# Side chains at the interface: a minibinder for a hemerythrin-like protein

Our target is a hemerythrin-like domain-containing protein from Burkholderiales: MPNIPKWSHSLSVRNPRLDEQHIILIELSKELVELVARGPSTDEPIHRLLKEFSDYARRHDELEEGLLAANDCPTLAEHRRVHRAAEAELDRWMASASTESLDRKALVAYFQGWMEHHLTETDMPVSGYMHD

Our starting binder has 70 residues: QKPPSDAYVEILRAVRRGVPPDVVEEMFDDALDNIDLDSEEGRYMYKVIRELRKDAREISRKQAARAAAQ

This is the structural model for those sequences.
Amino acid sequence: MPNIPKWSHSLSVRNPRLDEQHIILIELSKELVELVARGPSTDEPIHRLLKEFSDYARRHDELEEGLLAANDCPTLAEHRRVHRAAEAELDRWMASASTESLDRKALVAYFQGWMEHHLTETDMPVSGYMHD
Amino acid sequence: QKPPSDAYVEILRAVRRGVPPDVVEEMFDDALDNIDLDSEEGRYMYKVIRELRKDAREISRKQAARAAAQ
């Protein structure tokens, strides 16, 4: 997808706090793509934003997993594995940025797909287990 | 009048750019005042915006603390 779509009610997981966190992560993704498009002379500002995204995503993933566990989601183990894999990818992006070896085109492609991967493919199928 | 989801994004961007907390609070007041509470969708989005307001207040506190420390 060339653009990161905006959050809309059709993407709701029927939990206001998780929905709010999804909006924030989508906007951080857009901010990151916009930052790369400005062509900074070093990877340092990109690394800072990657770290902010990663820190927020980890807290978000913990809340999601806690709700899924509390609601006895039968595919929780798979959901956790997907989260851990995505977190490891973010760590690899940050490592590349910290050594000024970031593949900026590939990074943009990763974040342009983030909302679909996390929200549509991962969360929406189990949204019935995300209630308080 | 903007859809509630567009209002969220506008407010979140303002917070991240460091717009003063008083202005951000006015933006939240306006967004919440314009939600159609007669609809189920509007009542739900009201809850989502209130979650964003809580986070925006925390972001503003951290930004102010960093500015004071520098």

The site is mostly helical. The binder's first helix lies along target Ile23, Ile24 and Glu27, with charged residues to either side. Its third helix covers target Pro16, Asp19 and Glu20 and reaches toward target Trp7, His9 and Arg14.

Every structure and binding effect here is predicted, not measured. Each variant builds on the best design so far, and substitutions are always in the binder.

## 1. Glu40 to Tyr and Glu41 to Asn

We compare Glu40 to Tyr plus Glu41 to Asn with the start, and the computed outcome is strongly negative for binding. In the third helix, binder Glu40 originally grazes target Arg14, and Glu41 rests against target His9. The variant cannot be placed reliably. Removing two acids near an arginine may be costly, but we cannot separate the substitutions. We keep the start.

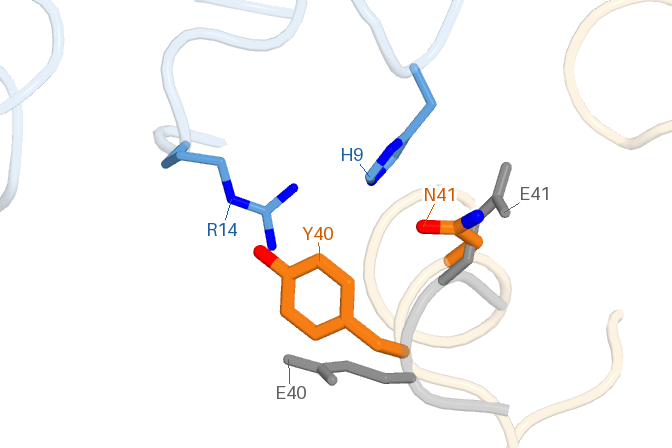
Glu40 to Tyr and Glu41 to Asn, overlaid on the earlier pose, with old side chains gray, new ones orange, and target His9 and Arg14 blue. Dashes in these pictures mark polar contacts in a single prediction; a bond that most other predictions lack is treated as absent in the text.

## 2. Tyr44 to Asp

The binder with Tyr44 to Asp is predicted to be comparable to the start. This third-helix tyrosine hydrogen-bonds to target Ser12, Asp19 and the Asn15 backbone, and lies against target Arg14, Pro16 and Asp19. Aspartate instead makes a hydrogen bond to target His9 and a salt bridge to target Arg14. One network apparently compensates for the other, and tyrosine stays.

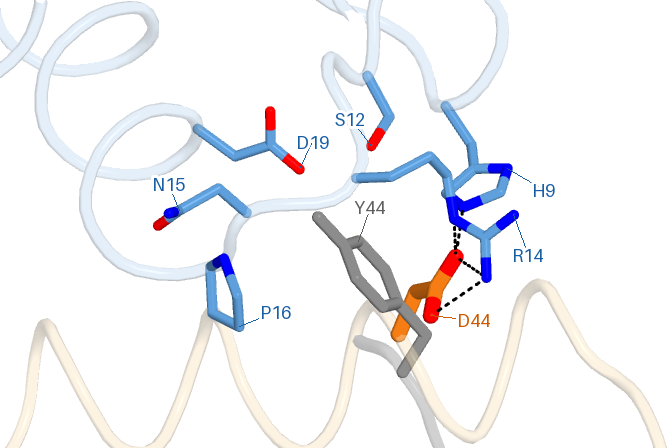
Tyr44 to Asp, with target His9, Ser12, Arg14 and Asp19.

## 3. Met45 to Glu and Leu52 to Arg

Against the start, the variant with Met45 to Glu and Leu52 to Arg loses heavily on predicted affinity. Beforehand, binder Met45 leans on target Trp7, and Leu52 just reaches target Glu20. Afterward, we have no trustworthy pose. Putting charges at two hydrophobic positions could disturb the interface or the third helix's own packing. Neither is kept.

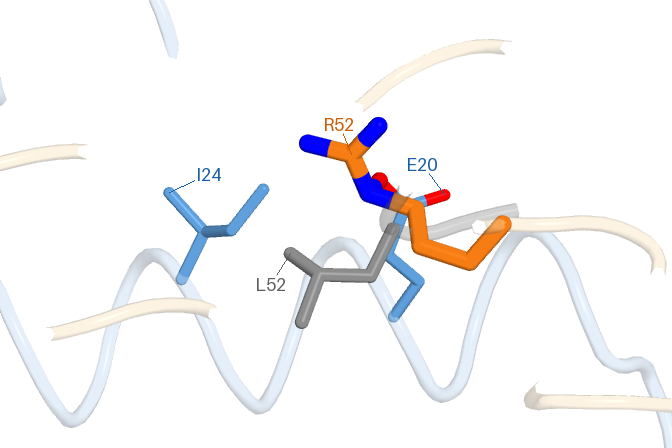
Leu52 to Arg, with target Glu20 and Ile24.

## 4. Tyr44 to His

With Tyr44 to His, the modelled interaction with the target benefits. Histidine retains the hydrogen bonds to target Ser12 and Asp19, gives up the backbone bond, and nestles against target His9, Arg14, Asn15 and Pro16. Binder Ser5 also meets target Trp7. A smaller polar ring may fit this corner better than tyrosine while preserving bonds that aspartate loses. This becomes the best design so far.

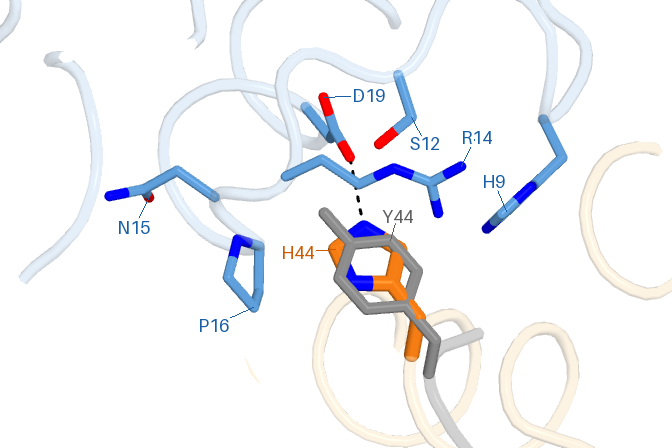
Tyr44 to His, with target His9, Ser12, Arg14, Asn15, Pro16 and Asp19.

## 5. Val9 to Ala

If we introduce Val9 to Ala, binding is expected to stay about the same. In the first helix, valine touches target Glu27, which alanine hardly reaches. Other contacts come and go, so valine's extra bulk seems dispensable. With nothing gained, we keep Val9.

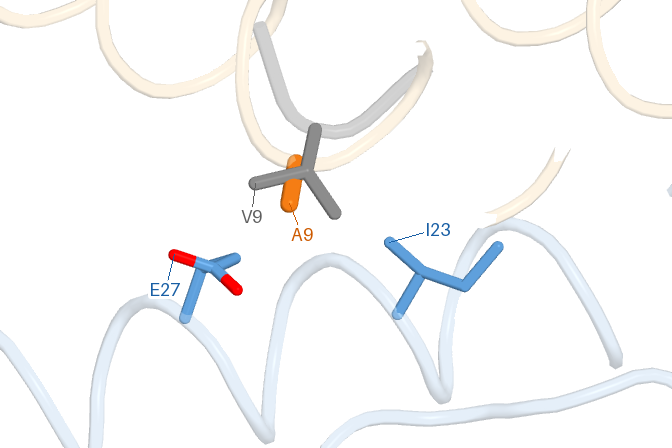
Val9 to Ala, with target Ile23 and Glu27.

## 6. Lys47 to Val

Benchmarked against the best design so far, Lys47 to Val ranks lower for predicted binding. Both side chains touch target Pro16 from the third helix, although binder Glu51 now loses its contact with that proline. The contacts explain little more. Valine's branching near the backbone suits helices less well, which may contribute. Lys47 stays.

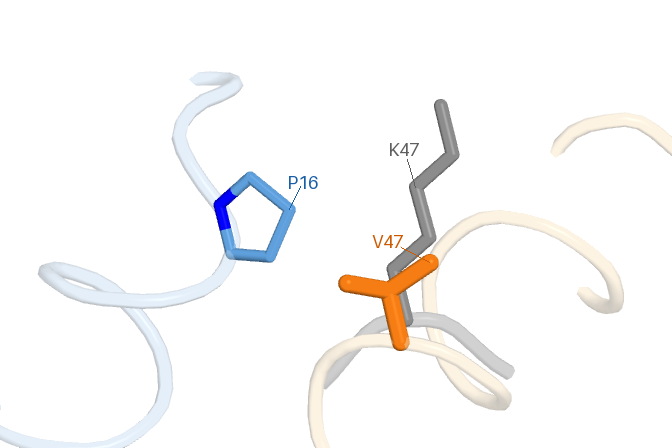
Lys47 to Val, beside target Pro16.

## 7. Ser5 to Trp and Tyr8 to Met

For Ser5 to Trp plus Tyr8 to Met, the computed outcome is positive for binding. Both sit early in the first helix. Tryptophan keeps serine's contact with target Trp7 and adds target Ile23. Methionine lies against target Glu20 and Ile23 as tyrosine does, without the hydrogen bond to the Glu20 backbone. Meanwhile, binder Val48 gains target Asp19, and binder Met45 loses target Trp7. This comparison cannot divide the credit, and both substitutions go forward.

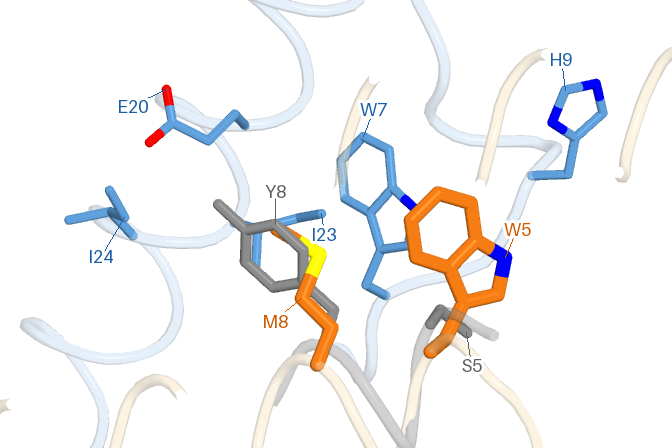
Ser5 to Trp and Tyr8 to Met, with target Trp7, Glu20 and Ile23.

## 8. Asp55 to Ile

The binder with Asp55 to Ile is predicted to be much weaker than the best design so far. This third-helix aspartate sits near target Glu20, a like charge. Isoleucine removes that repulsion and settles against target Glu20 and Ile24, which sounds helpful. But binder Met8 loses its contact with that glutamate, and covering a charged group with hydrocarbon may cost it hydration. We keep Asp55.

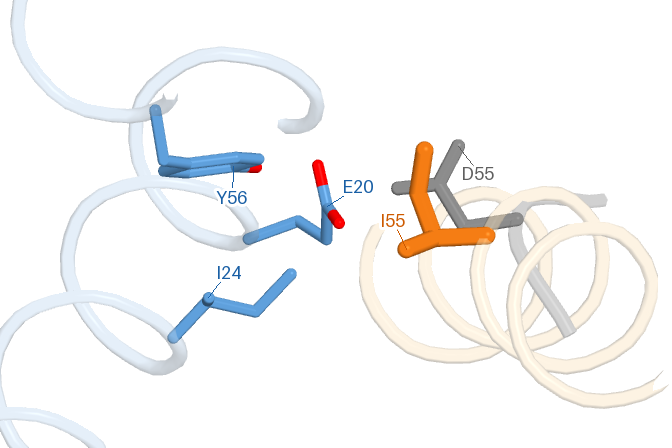
Asp55 to Ile, with target Glu20, Ile24 and Tyr56.

## 9. Trp5 to Ser

Against the best design so far, Trp5 to Ser wins on predicted affinity. Serine gives up target Ile23 but still touches target Trp7, and binder Met45 regains its contact with that ring. Perhaps the bulky side chain was in its way.

We carry Ser5 forward. This design differs from variant 4 only by Met8 and ranks above it, so we can now credit the methionine.

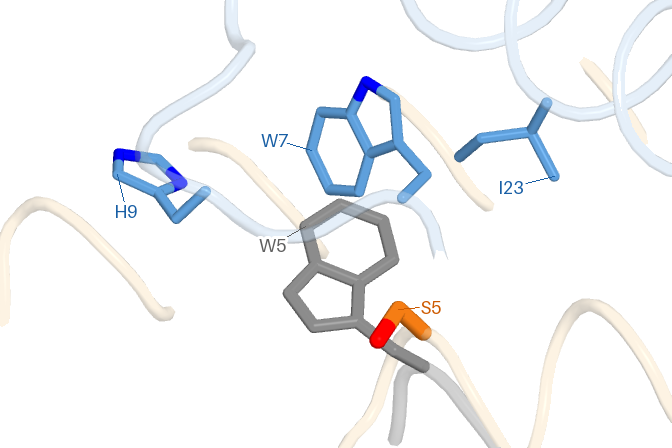
Trp5 to Ser, with target Trp7, His9 and Ile23.

## 10. Asp55 to Thr

With Asp55 to Thr, the modelled interaction is essentially unaffected. In the current design, aspartate forms a salt bridge with target Arg17. Threonine trades it for a hydrogen bond to target Glu20 and contact with target Ile24. The surrounding contacts shift just as they do with isoleucine, which suggests that threonine's polar hydroxyl is what separates the two outcomes. Asp55 remains.

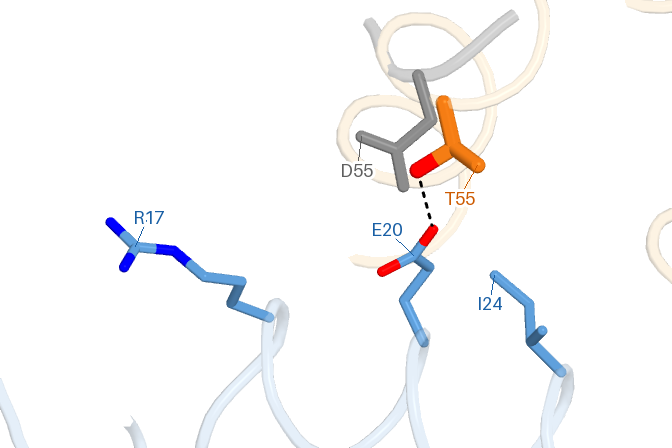
Asp55 to Thr, with target Arg17, Glu20 and Ile24.

## 11. Arg13 to Glu

If we introduce Arg13 to Glu, binding is expected to weaken. This first-helix arginine forms a salt bridge with target Glu27 while sitting near the positive target Lys30. Reversing the charge breaks the bridge and puts acid beside acid, with no new bridge to the lysine. Target Glu27 seems to be the neighbour that matters more, and Arg13 stays.

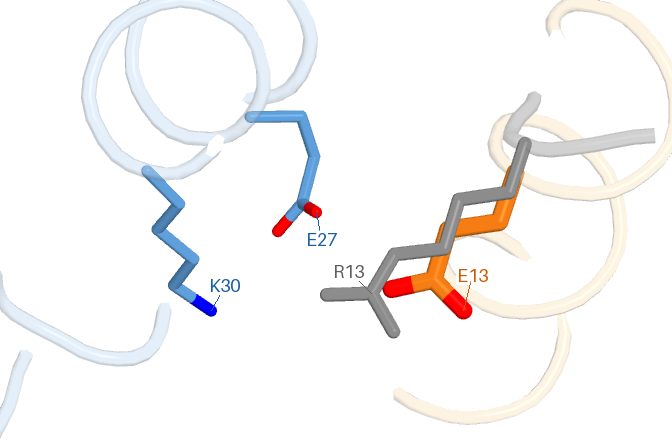
Arg13 to Glu, with target Glu27 and Lys30.

## 12. Leu12 to Phe and Asp55 to Met

Set beside the best design so far, Leu12 to Phe plus Asp55 to Met ranks lower for predicted binding. In the first helix, phenylalanine keeps leucine's contacts with target Ile24 and Glu27 and adds target Leu28. Methionine reaches target Tyr56 but forfeits the bridge to target Arg17. Losing polarity at position 55 would fit what we have seen, though either substitution could be responsible. We keep neither.

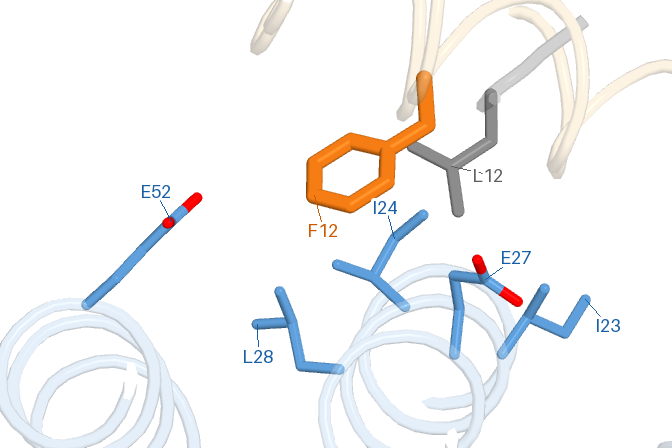
Leu12 to Phe, with target Ile24, Glu27 and Leu28.

## 13. Ser5 to Ile and Arg16 to Asn

For Ser5 to Ile plus Arg16 to Asn, the computed outcome is flat for binding. Isoleucine adds target Lys6 and Ile23 to the contact with target Trp7. Farther along the first helix, binder Arg16 lies on target Leu28 and bridges to target Glu31 and Glu52, whereas asparagine finds no lasting partner. A gain may be cancelling a loss, but the pair cannot prove that. Neither goes forward.

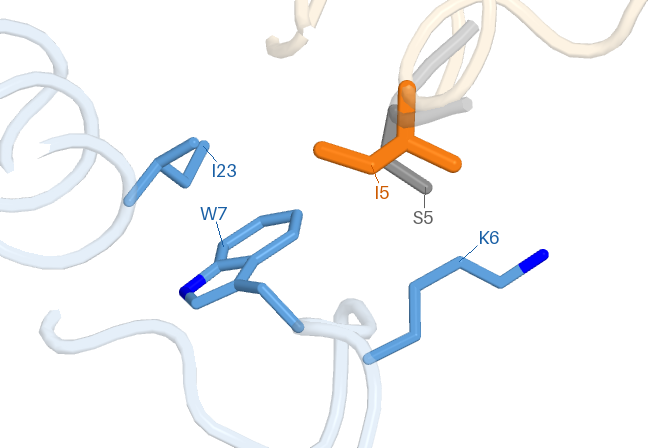
Ser5 to Ile, with target Lys6, Trp7 and Ile23.

## 14. Arg16 to His

The binder with Arg16 to His is predicted to be far weaker than the best design so far. Two salt bridges give way to a hydrogen bond with target Glu31, although binder Arg13 picks up a bridge to target Glu34. Shorter and mostly neutral, histidine probably cannot serve both acids. Asparagine loses those bridges too, so either Ile5 compensates in the previous variant or histidine carries a cost of its own. Arg16 stays.

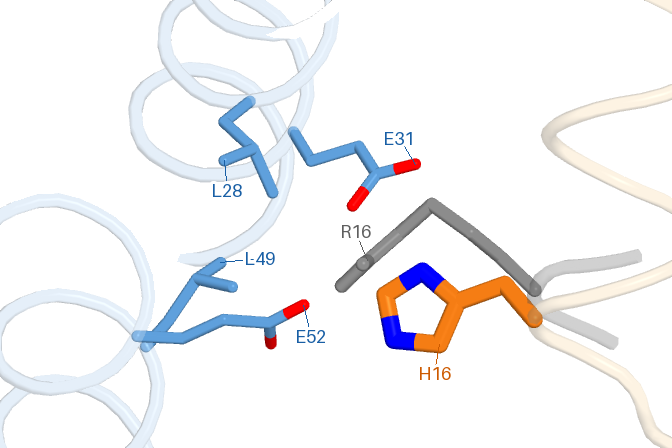
Arg16 to His, with target Leu28, Glu31, Leu49 and Glu52.

## 15. His44 to Asp and Val48 to Ile

Against the best design so far, His44 to Asp plus Val48 to Ile ties on predicted affinity. Aspartate again bonds to target His9 and Arg14 in place of target Ser12 and Asp19. One helical turn away, isoleucine keeps valine's contacts with target Pro16, Asp19 and Glu20 and adds target Trp7. That extra packing may offset the loss of histidine, but it is not tested alone. We retain His44 and Val48.

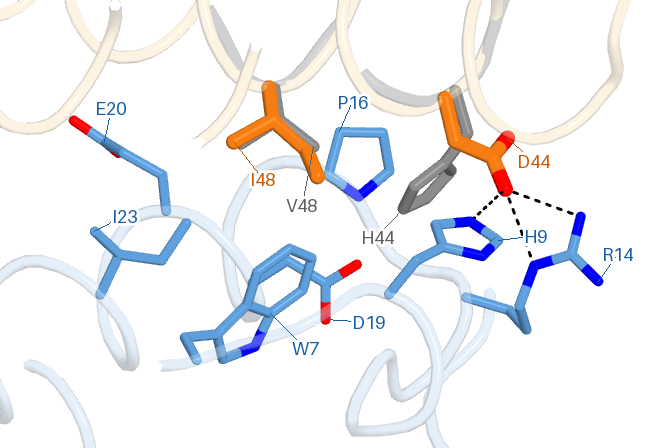
His44 to Asp and Val48 to Ile, with target Trp7, His9, Arg14, Pro16 and Asp19.

## 16. Val9 to Arg

With Val9 to Arg, the modelled interaction suffers. Valine only brushes target Ile23 and Glu27, while arginine presses against target Lys6 and brings its charge near both that lysine and target Lys30. Since alanine is tolerated here, repulsion or excess bulk is a likelier cause than the loss of valine's contacts. We keep Val9.

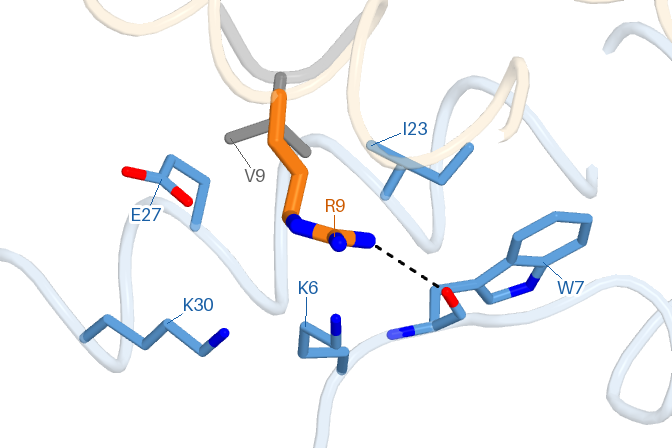
Val9 to Arg, with target Lys6, Ile23, Glu27 and Lys30.

## 17. Met8 to Lys

If we introduce Met8 to Lys, binding is expected to weaken sharply. Methionine rests on target Glu20 and Ile23, but lysine holds on to nothing, despite the acid it might have paired with. The binder shifts, losing the Ser5 contact with target Trp7, the Asp6 bridge to target Lys6 and the Val48 contact with target Asp19. This position seems to need uncharged packing, and Met8 stays.

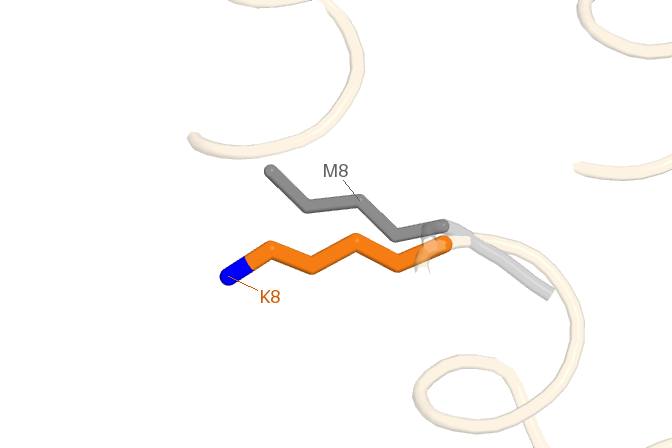
Met8 to Lys, with the old binder overlaid on the new pose and no target residue near enough to draw.

## The best design and what the target wants

The best design overall is variant 9: QKPPSDAMVEILRAVRRGVPPDVVEEMFDDALDNIDLDSEEGRHMYKVIRELRKDAREISRKQAARAAAQ

It differs from the start by Tyr8 to Met and Tyr44 to His. It ranks far higher for predicted binding, and its interface is modelled with confidence.

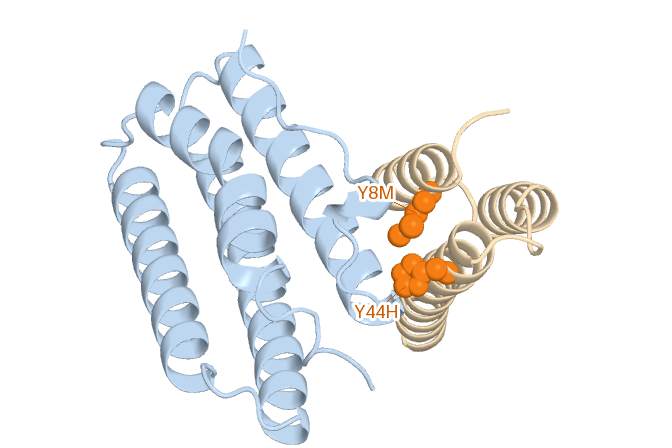
The final complex, with the target pale blue, the binder pale orange, and the substituted side chains Met8 and His44 as orange spheres.

On the binder's first helix, the predictions favor hydrophobic side chains over target Ile23 and Ile24, supplied here by Met8 and Leu12. They favor arginines facing the acids: Arg13 toward target Glu27, and Arg16 toward target Glu31 and Glu52. Position 9 can be small and neutral, and position 5 does better with serine than tryptophan.

On the third helix, they favor histidine at position 44, bonded to target Ser12 and Asp19, lysine over valine at 47, and a small polar residue, aspartate or threonine, at 55. Binder Met45 and Val48 supply packing against target Trp7 and Pro16, respectively. Evidence for positions 12, 40, 41, 45, 48 and 52 comes only from paired substitutions, so their individual needs are less certain.

The predictions argue against lysine at 8, arginine at 9, glutamate at 13, histidine at 16 and a purely hydrophobic side chain at 55. They also disfavor replacing both acids at 40 and 41, or charging both 45 and 52. Added contact alone is not enough: in these models, a side chain also has to suit the charges and polar groups around it.